Student: How does a binder grip a surface where greasy side chains lie among charged ones, without burying a charge unpaired? The target is a sigma factor-like helix-turn-helix DNA-binding protein from an unclassified Exiguobacterium, and the binder is a 72-residue minibinder.

Target: MSRLSTLITLDTQKAVKRLLNEIPKLRQMAGDGDIDATTLMLDINRVLVNAKLTERQRQVIDLRYVGGLTLADVGAALDVAPQVAHINEGRALNALVREFKRMTEDGDHSFVAHGKDVDA

Starting binder: DKFKEAALILLDFMESAAKKAKDKDSKEVLGIIEKAIKEVKAGSKKPFKLVNKVYKEAKKKIGKKFPDHYIQ

Predicted complex (target, then binder):
């Protein structure tokens, strides 16, 4: 069994995107009593809160990674151009990368990422 | 369709958060969320405006116990 920090370094947008894409599966696993999934969901939620995303950034992340929409569809859902959705996703992901880096560097060990399906 | 499904997933997250908050207004907020779920299932034209409206109302009523972003 490997820790998230060992298998996936959350210091890039790509790594953060991979983790965010697992949210629906992790939520279902946590609802089924999987303790590792529950712990990871709590850590993800903590990062999202600490990143202090703007309302638009939150909406884009929610629609894309929780709702499963493409960026074009996110744009349509929010009545903005796809380019606006893309910009806000980039800013949101940068904020999330920054918070993950801070937690790692500060030794904030409440974030625990063991037993992961996200390292593929 | 995909917009309807995405909106229902987001409302399901909000419903779980409202239950976990165990706030004095959680029951009222759950009622608002359930009404929104029915409205989306019935074919709302702009389901994400409804989702965002419900989120803002839940946040206003429950306050700090309702998460700012992703939930469980």
């Amino acid at each position: 069994m490997s820790r998230l920090s060992t298998l996936i370094t959350l210091d890039t947008q790509k790594a953060v995107k991979r983790l965010l894409n697992e949210i629906p599966k992790l939520r279902q696993m946590a609802g089924d009593g999987d303790i590792d999934a529950t712990t990871l969901m709590l850590d993800i939620n903590r990062v999202l809160v600490n990143a202090k995303l703007t309302e638009r950034q939150r909406q884009v992340i929610d629609l894309r990674y929780v709702g499963g929409l493409t960026l074009a569809d996110v744009g349509a859902a929010l009545d903005v151009a796809p380019q606006v959705a893309h910009i806000n996703e980039g800013r949101a992901l940068n904020a999330l990368v920054r918070e993950f880096k801070r937690m790692t560097e500060d030794g904030d060990h409440s974030f625990v990422a063991h037993g992961k399906d996200v390292d593929a | 369709d995909k917009f309807k499904e995405a909106a229902l997933i987001l409302l399901d997250f909000m419903e779980s958060a409202a239950k976990k908050a165990k706030d004095k207004d959680s029951k009222e907020v759950l009622g608002i969320i359930e009404k929104a779920i029915k409205e989306v299932k019935a074919g709302s034209k702009k389901p994400f405006k409804l989702v965002n409206k419900v989120y803002k109302e839940a946040k206003k009523k429950i306050g700090k116990k309702f998460p700012d972003h992703y939930i469980q």

Tutor: It needs nonpolar contact together with well-placed polar partners. Here binder helix 1 lies against the target's Val66 and Leu69, helix 3 meets its Glu55, Arg58 and Leu63, and helix 4 and the tail reach its Leu48, Asp62 and Arg27. All structures and outcomes here are computed, with a model's interface score, not an assay, deciding each verdict. Each mutant is compared with the template, the best design so far.

Student: What comes of giving the binder arginine in place of Phe13, asparagine in place of Phe48 and leucine in place of Pro67?

Tutor: The mutant ranks far lower. In the template, Phe13 rests on the target's Arg27 and Val66, and Phe48 on its Leu63, Leu69 and Ala77. Losing both rings may cost nonpolar contact, but the model cannot place the mutant reliably.

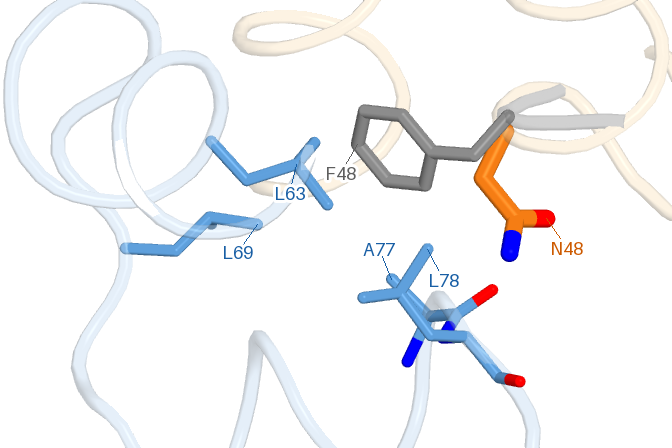
Asparagine (new, orange) in place of Phe48 (old, gray), laid onto the template's pose beside target Leu63, Leu69 and Ala77 (blue). In every panel, a dashed line is a polar contact in that particular model; a bond that most other predictions lack is treated as absent in the text.

Student: And tryptophan in place of Phe13, threonine in place of His69 and lysine in place of Tyr70?

Tutor: By the model, it is much less likely to bind. The template's His69 touches target Leu48 and Arg58, while its Tyr70 lies on target Asp62. With no dependable pose for the mutant, the blame cannot be divided.

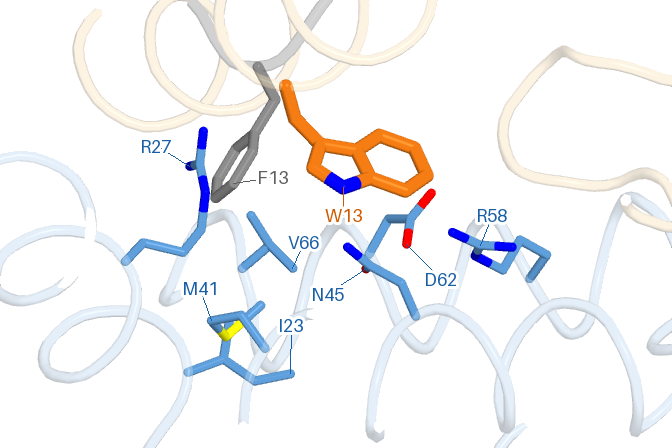
Tryptophan in place of Phe13, with target Ile23, Arg27 and Val66.

Student: What about alanine in place of Leu10, leucine in place of Pro67 and methionine in place of Ile71?

Tutor: That is far inferior by the score, and its placement is uncertain. Pro67 and Ile71 only graze the target, whereas Leu10 sits against target Asp62 and Val66, so shortening it is a plausible culprit.

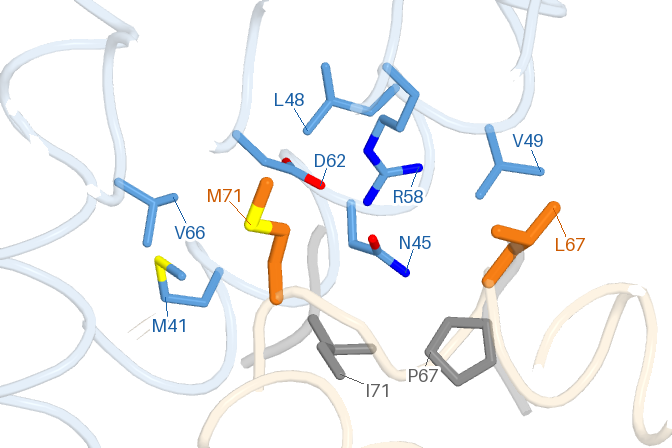
Methionine in place of Ile71 and leucine in place of Pro67, with target Met41, Asn45 and Leu48.

Student: Threonine in place of Asn52, glutamate in place of His69 and lysine in place of Tyr70?

Tutor: It ranks far lower, so the start remains the template. There Asn52 hydrogen-bonds to target Glu55, Arg58 and Gln59. Threonine may be too short to do so, though no trustworthy pose shows this or locates the new charges.

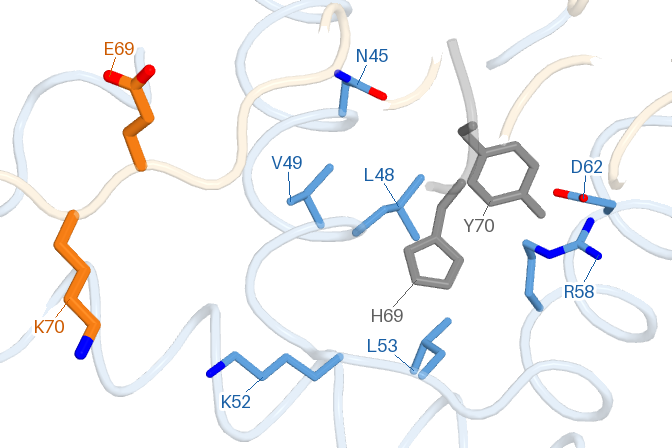
Glutamate in place of His69 and lysine in place of Tyr70, laid onto the template's pose beside target Leu48, Arg58 and Asp62.

Student: How about arginine in place of Phe13, asparagine in place of Asp25 and proline in place of Gln72?

Tutor: This mutant ranks higher and becomes the template. At the tail's tip, Pro72 keeps the backbone hydrogen bond to target Arg27 and adds packing on target Asn45 and Leu48. Nearby binder residues gain hydrogen bonds to the target's Asn45, Arg58 and Asp62. A better-seated tail probably helps, since Asn25 makes no consistent contact and Arg13 brings a like charge near target Arg27.

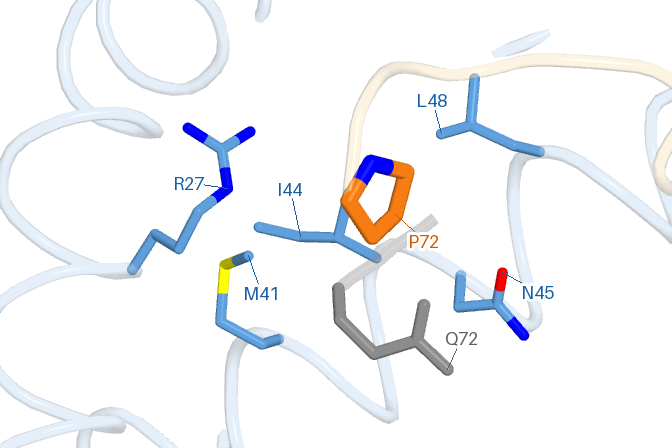
Proline in place of Gln72, with target Arg27, Asn45 and Leu48.

Student: Then tyrosine in place of Lys2, methionine in place of Arg13 and phenylalanine in place of His69?

Tutor: By the score it is greatly inferior, with no reliable pose. Tyrosine cannot reproduce Lys2's salt bridge to target Asp73, and phenylalanine lacks the polar ring of His69, which hydrogen-bonds to target Asn45. Either change could matter.

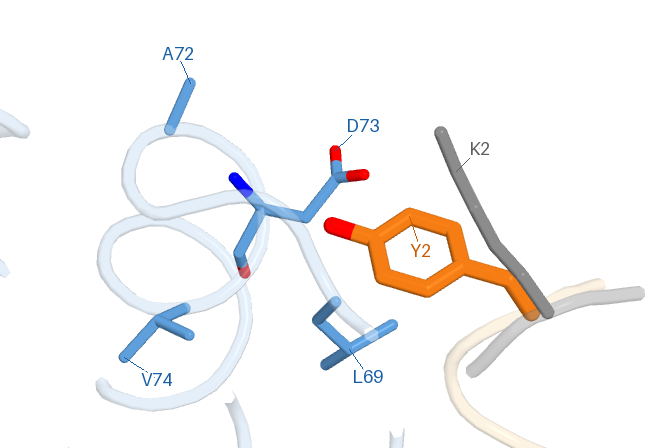
Tyrosine in place of Lys2, laid onto the template's pose beside target Leu69 and Asp73.

Student: What of glutamate in place of Arg13 and threonine in place of Pro72?

Tutor: The model finds it less likely to bind. Glu13 does form a salt bridge with target Arg27. But Thr72 loses proline's packing, and neighbouring binder residues lose hydrogen bonds to the target's Asn45, Asp62 and Arg27. The new charge pair apparently cannot pay for a loosened tail.

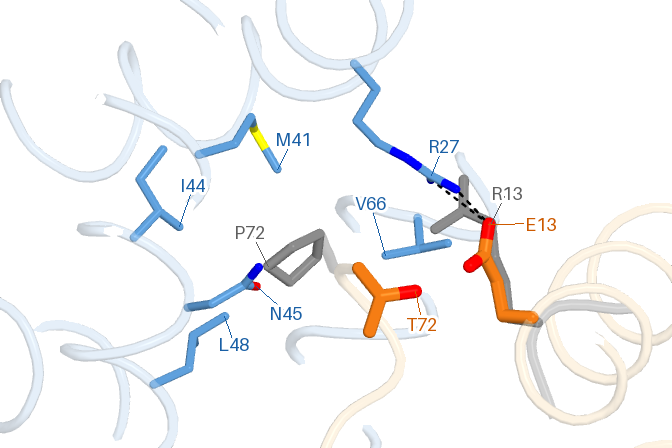
Threonine in place of Pro72 and glutamate in place of Arg13, with target Arg27, Asn45 and Leu48.

Student: And threonine in place of His69, with leucine in place of Pro72?

Tutor: The pair is superior by the score, and both carry forward. Leu72 keeps the backbone bond and nestles among target Ile23, Met41, Ile44, Asn45 and Leu48. Covering this largely nonpolar patch may outweigh losing His69's hydrogen bond to target Asn45. Thr69 instead touches target Arg58.

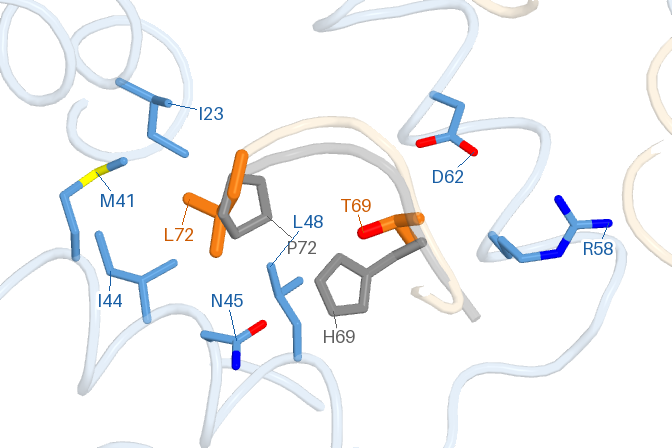
Leucine in place of Pro72 and threonine in place of His69, with target Ile23, Met41, Leu48 and Arg58.

Student: Tyrosine in place of Phe3, glutamate in place of Asn52 and glutamate in place of Leu72?

Tutor: That ranks lower. Tyr3 adds a hydrogen bond to target Asp73, and Glu52 pairs with target Arg58, although close to the target's negative Glu55. Glu72 trades leucine's packing for a salt bridge to target Arg27, probably a poor exchange because water competes well for exposed charges.

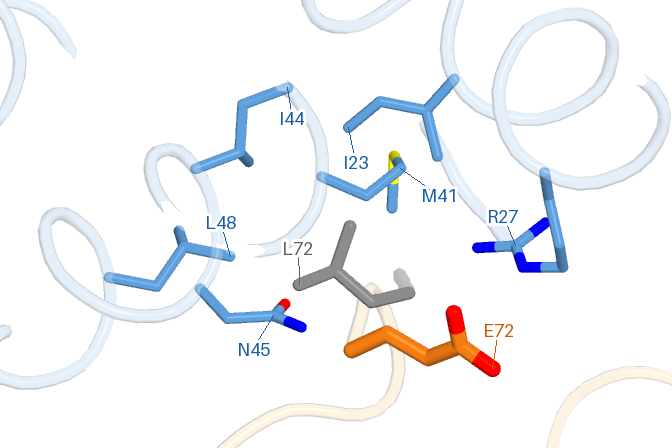
Glutamate in place of Leu72, with target Ile23, Arg27 and Leu48.

Student: What happens with glutamate in place of Asp68 and glutamine in place of Leu72?

Tutor: The mutant is inferior by the score. Glu68 reaches target Val49, but of leucine's packing partners Gln72 retains only target Asn45. This suggests that even an uncharged polar side chain suits the patch poorly.

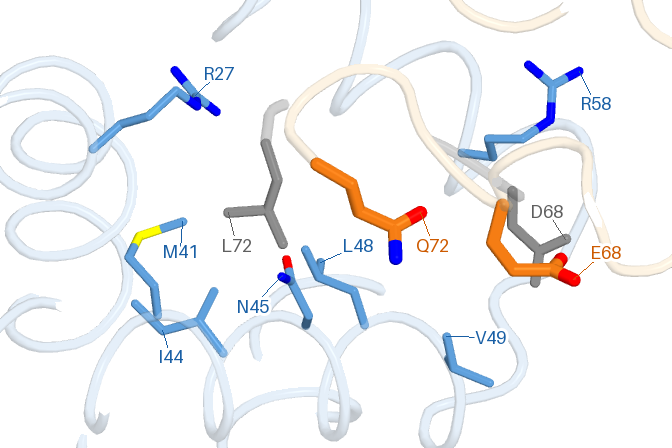
Glutamine in place of Leu72 and glutamate in place of Asp68, with target Asn45, Leu48 and Val49.

Student: Tryptophan in place of Phe48, arginine in place of Thr69 and isoleucine in place of Leu72?

Tutor: Binding is far less likely, by the model. Trp48 keeps the same partners, but Arg69 leaves target Arg58, perhaps repelled, and Ile72 loses target Ile23, Ile44 and Leu48. Binder Tyr70 also gives up its backbone bond to target Asp62, so the whole tail may be disturbed.

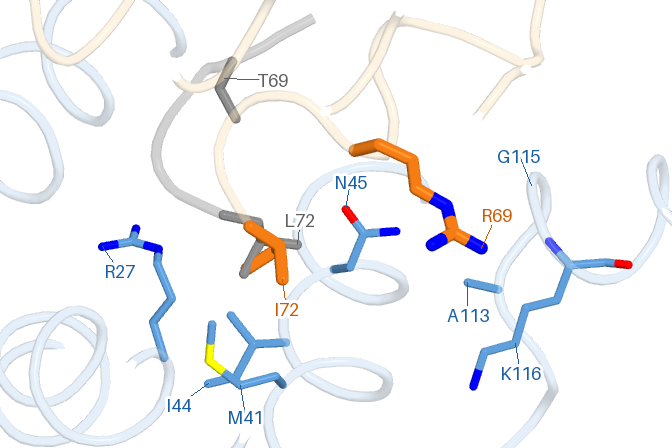
Isoleucine in place of Leu72 and arginine in place of Thr69, with target Arg27, Met41 and Asn45.

Student: How do methionine in place of Ile71 and glutamate in place of Leu72 fare?

Tutor: They rank much lower. Met71 preserves isoleucine's packing but not its backbone bond to target Arg27. Glu72 loses all of leucine's packing, this time without a salt bridge in return, which may explain the steep fall.

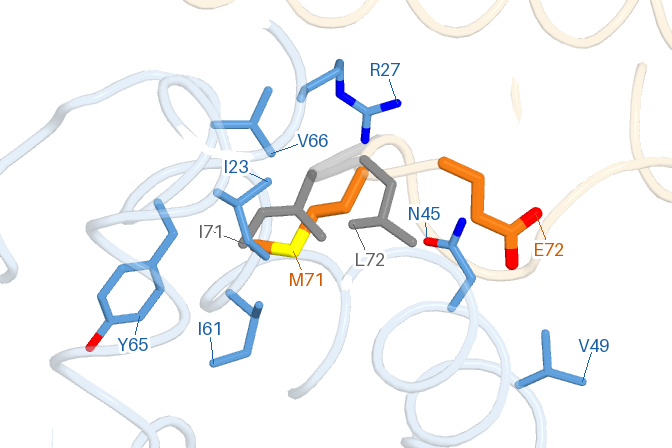
Methionine in place of Ile71 and glutamate in place of Leu72, with target Ile23, Arg27 and Tyr65.

Student: And glutamate in place of Lys2, valine in place of Ala6 and glutamate in place of Tyr55?

Tutor: By the score, that is far inferior. Glu2 turns a salt bridge with target Asp73 into a meeting of like charges, while Val6 keeps alanine's partners. The binder's new Glu55 pairs with target Arg58, but binder Lys56 loses its bridge to target Glu55. Added acid seems ill suited to these acidic neighbours.

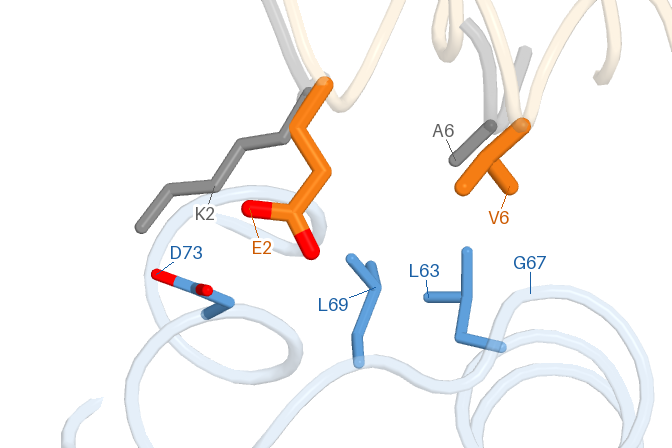
Valine in place of Ala6 and glutamate in place of Lys2, with target Gly67, Leu69 and Asp73.

Student: What about lysine in place of Ile9, asparagine in place of Phe48 and leucine in place of Pro67?

Tutor: It is more likely to bind, by the model, and becomes the template. Lys9 still touches target Val66, and Asn48 still meets target Leu63 and Ala77. Leu67 gains a backbone hydrogen bond to target Asn45, and binder Leu10 now reaches target Leu63; both may help. The mutations at 48 and 67 also appear in the first mutant, so their effect seems to depend on their company.

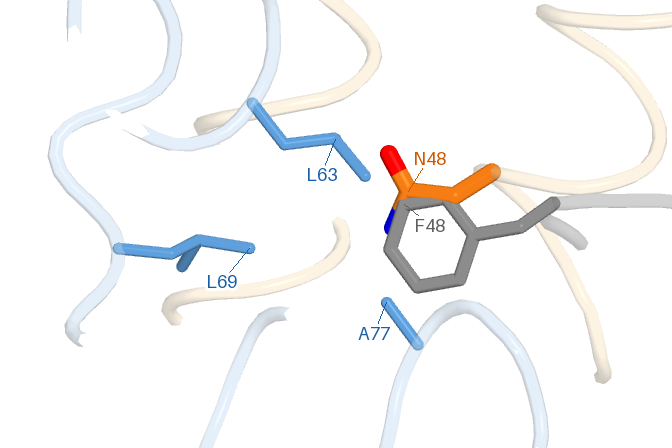
Asparagine in place of Phe48, with target Leu63, Leu69 and Ala77.

Student: Arginine in place of Lys49 and isoleucine in place of Leu72?

Tutor: The ranking is about level, and the template stays. Arg49 preserves the salt bridge to target Asp79, and Ile72 touches target Ile23, Leu48 and Val66, as leucine now does. Isoleucine therefore seems tolerable in this setting.

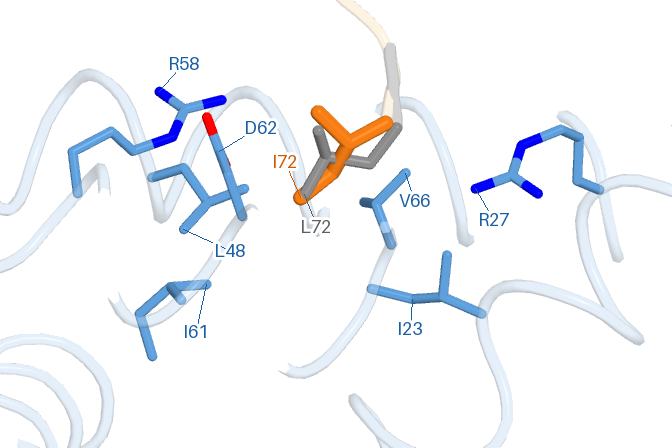
Isoleucine in place of Leu72, with target Ile23, Leu48 and Val66.

Student: And tyrosine in place of Phe3, with lysine in place of Asp68?

Tutor: That is roughly equal by the score and is not kept. Tyr3 gains a hydrogen bond to target Asp73 but loses touch with target Ala76. Binder position 68 bonds to target Asn45 through its backbone, perhaps explaining why the charge reversal is tolerated.

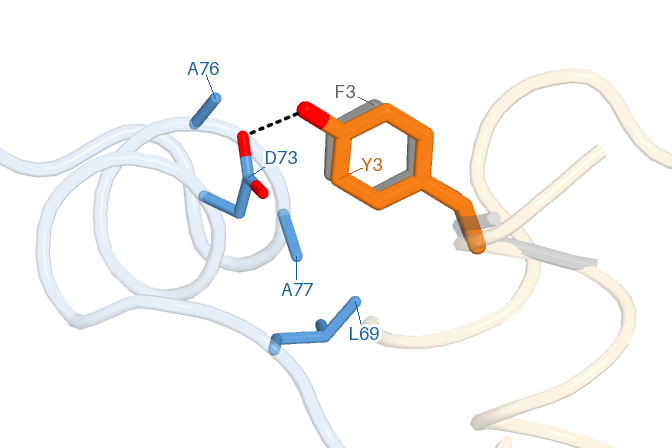
Tyrosine in place of Phe3, with target Leu69, Asp73 and Ala76.

Student: Phenylalanine in place of Arg13 and isoleucine in place of Leu72?

Tutor: This mutant ranks lower. Phe13 removes a like-charge encounter and lies against target Ile23, Arg27 and Val66, which looks favorable. Ile72 loses the backbone bond to target Arg27, but the contacts do not clearly explain the result.

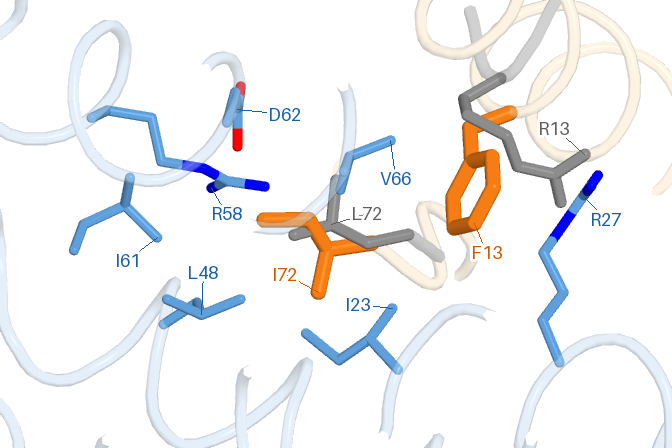
Isoleucine in place of Leu72 and phenylalanine in place of Arg13, with target Ile23, Arg27 and Val66.

Student: What of histidine in place of Lys9 and isoleucine in place of Lys46?

Tutor: The model makes it far less likely to bind and settles on no convincing pose. Lys9 leans on target Val66 and Lys46 merely brushes target Asp79, contacts too modest to explain such a drop.

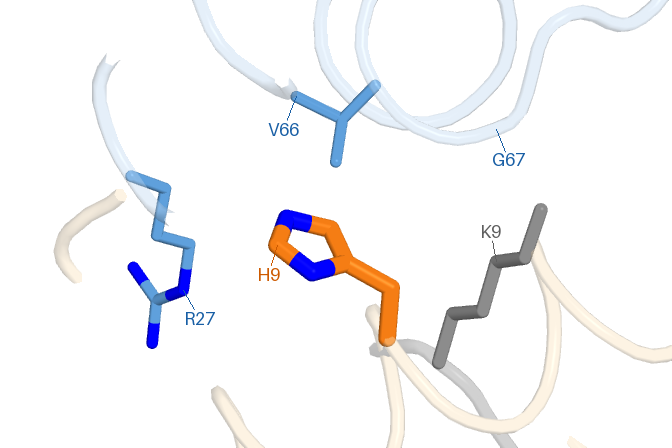
Histidine in place of Lys9, with target Arg27, Val66 and Gly67.

Student: And arginine in place of Lys9, with proline in place of Leu72?

Tutor: It ranks higher, and both mutations are kept. Arg9 trades contact with target Val66 for packing on target Gly67 and a hydrogen bond to that residue's backbone. Pro72 touches target Ile23, Asn45 and Leu48 and retains the backbone bond to target Arg27. The new bond, a stiffer tail or both could be responsible.

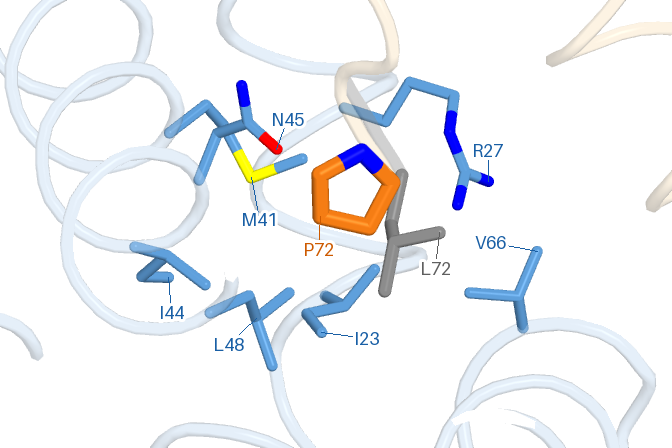
Proline in place of Leu72, with target Ile23, Arg27, Asn45 and Leu48.

Student: Which design is best overall?

Tutor: That last mutant, which ranks far higher than the start. It carries Arg9, Arg13, Asn25, Asn48, Leu67, Thr69 and Pro72.

Its sequence: DKFKEAALRLLDRMESAAKKAKDKNSKEVLGIIEKAIKEVKAGSKKPNKLVNKVYKEAKKKIGKKFLDTYIP

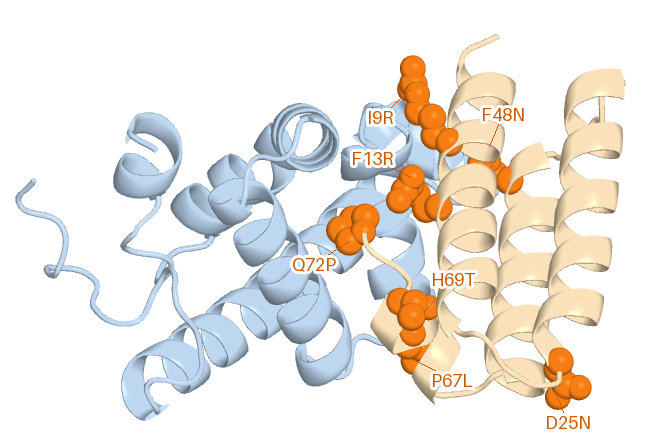
The final complex, with the target pale blue, the binder pale orange and side chains that differ from the start as orange spheres.

Student: So what does this target want from a binder?

Tutor: No mutation appears alone, so each preference is an inference. The predictions favor proline or leucine at binder position 72, covering target Ile23 and Leu48 while the backbone bonds to target Arg27. Nearby, the binder backbone at 67 and 68 holds target Asn45, and binder Tyr70 bonds to target Asp62.

Along binder helix 1, they favor an aromatic ring at 3 on target Leu69, leucine at 10 on target Val66, arginine at 9 reaching target Gly67, and arginine at 13 despite its like-charged neighbour. Positive side chains at binder positions 2, 49 and 56 pair with target Asp73, Asp79 and Glu55, and binder Asn52 bonds to target Gln59.

They disfavor mutants with a polar side chain at 72, lysine at 70, or no positive charge at 2. Above all, they argue against giving up the tail's nonpolar packing for another salt bridge.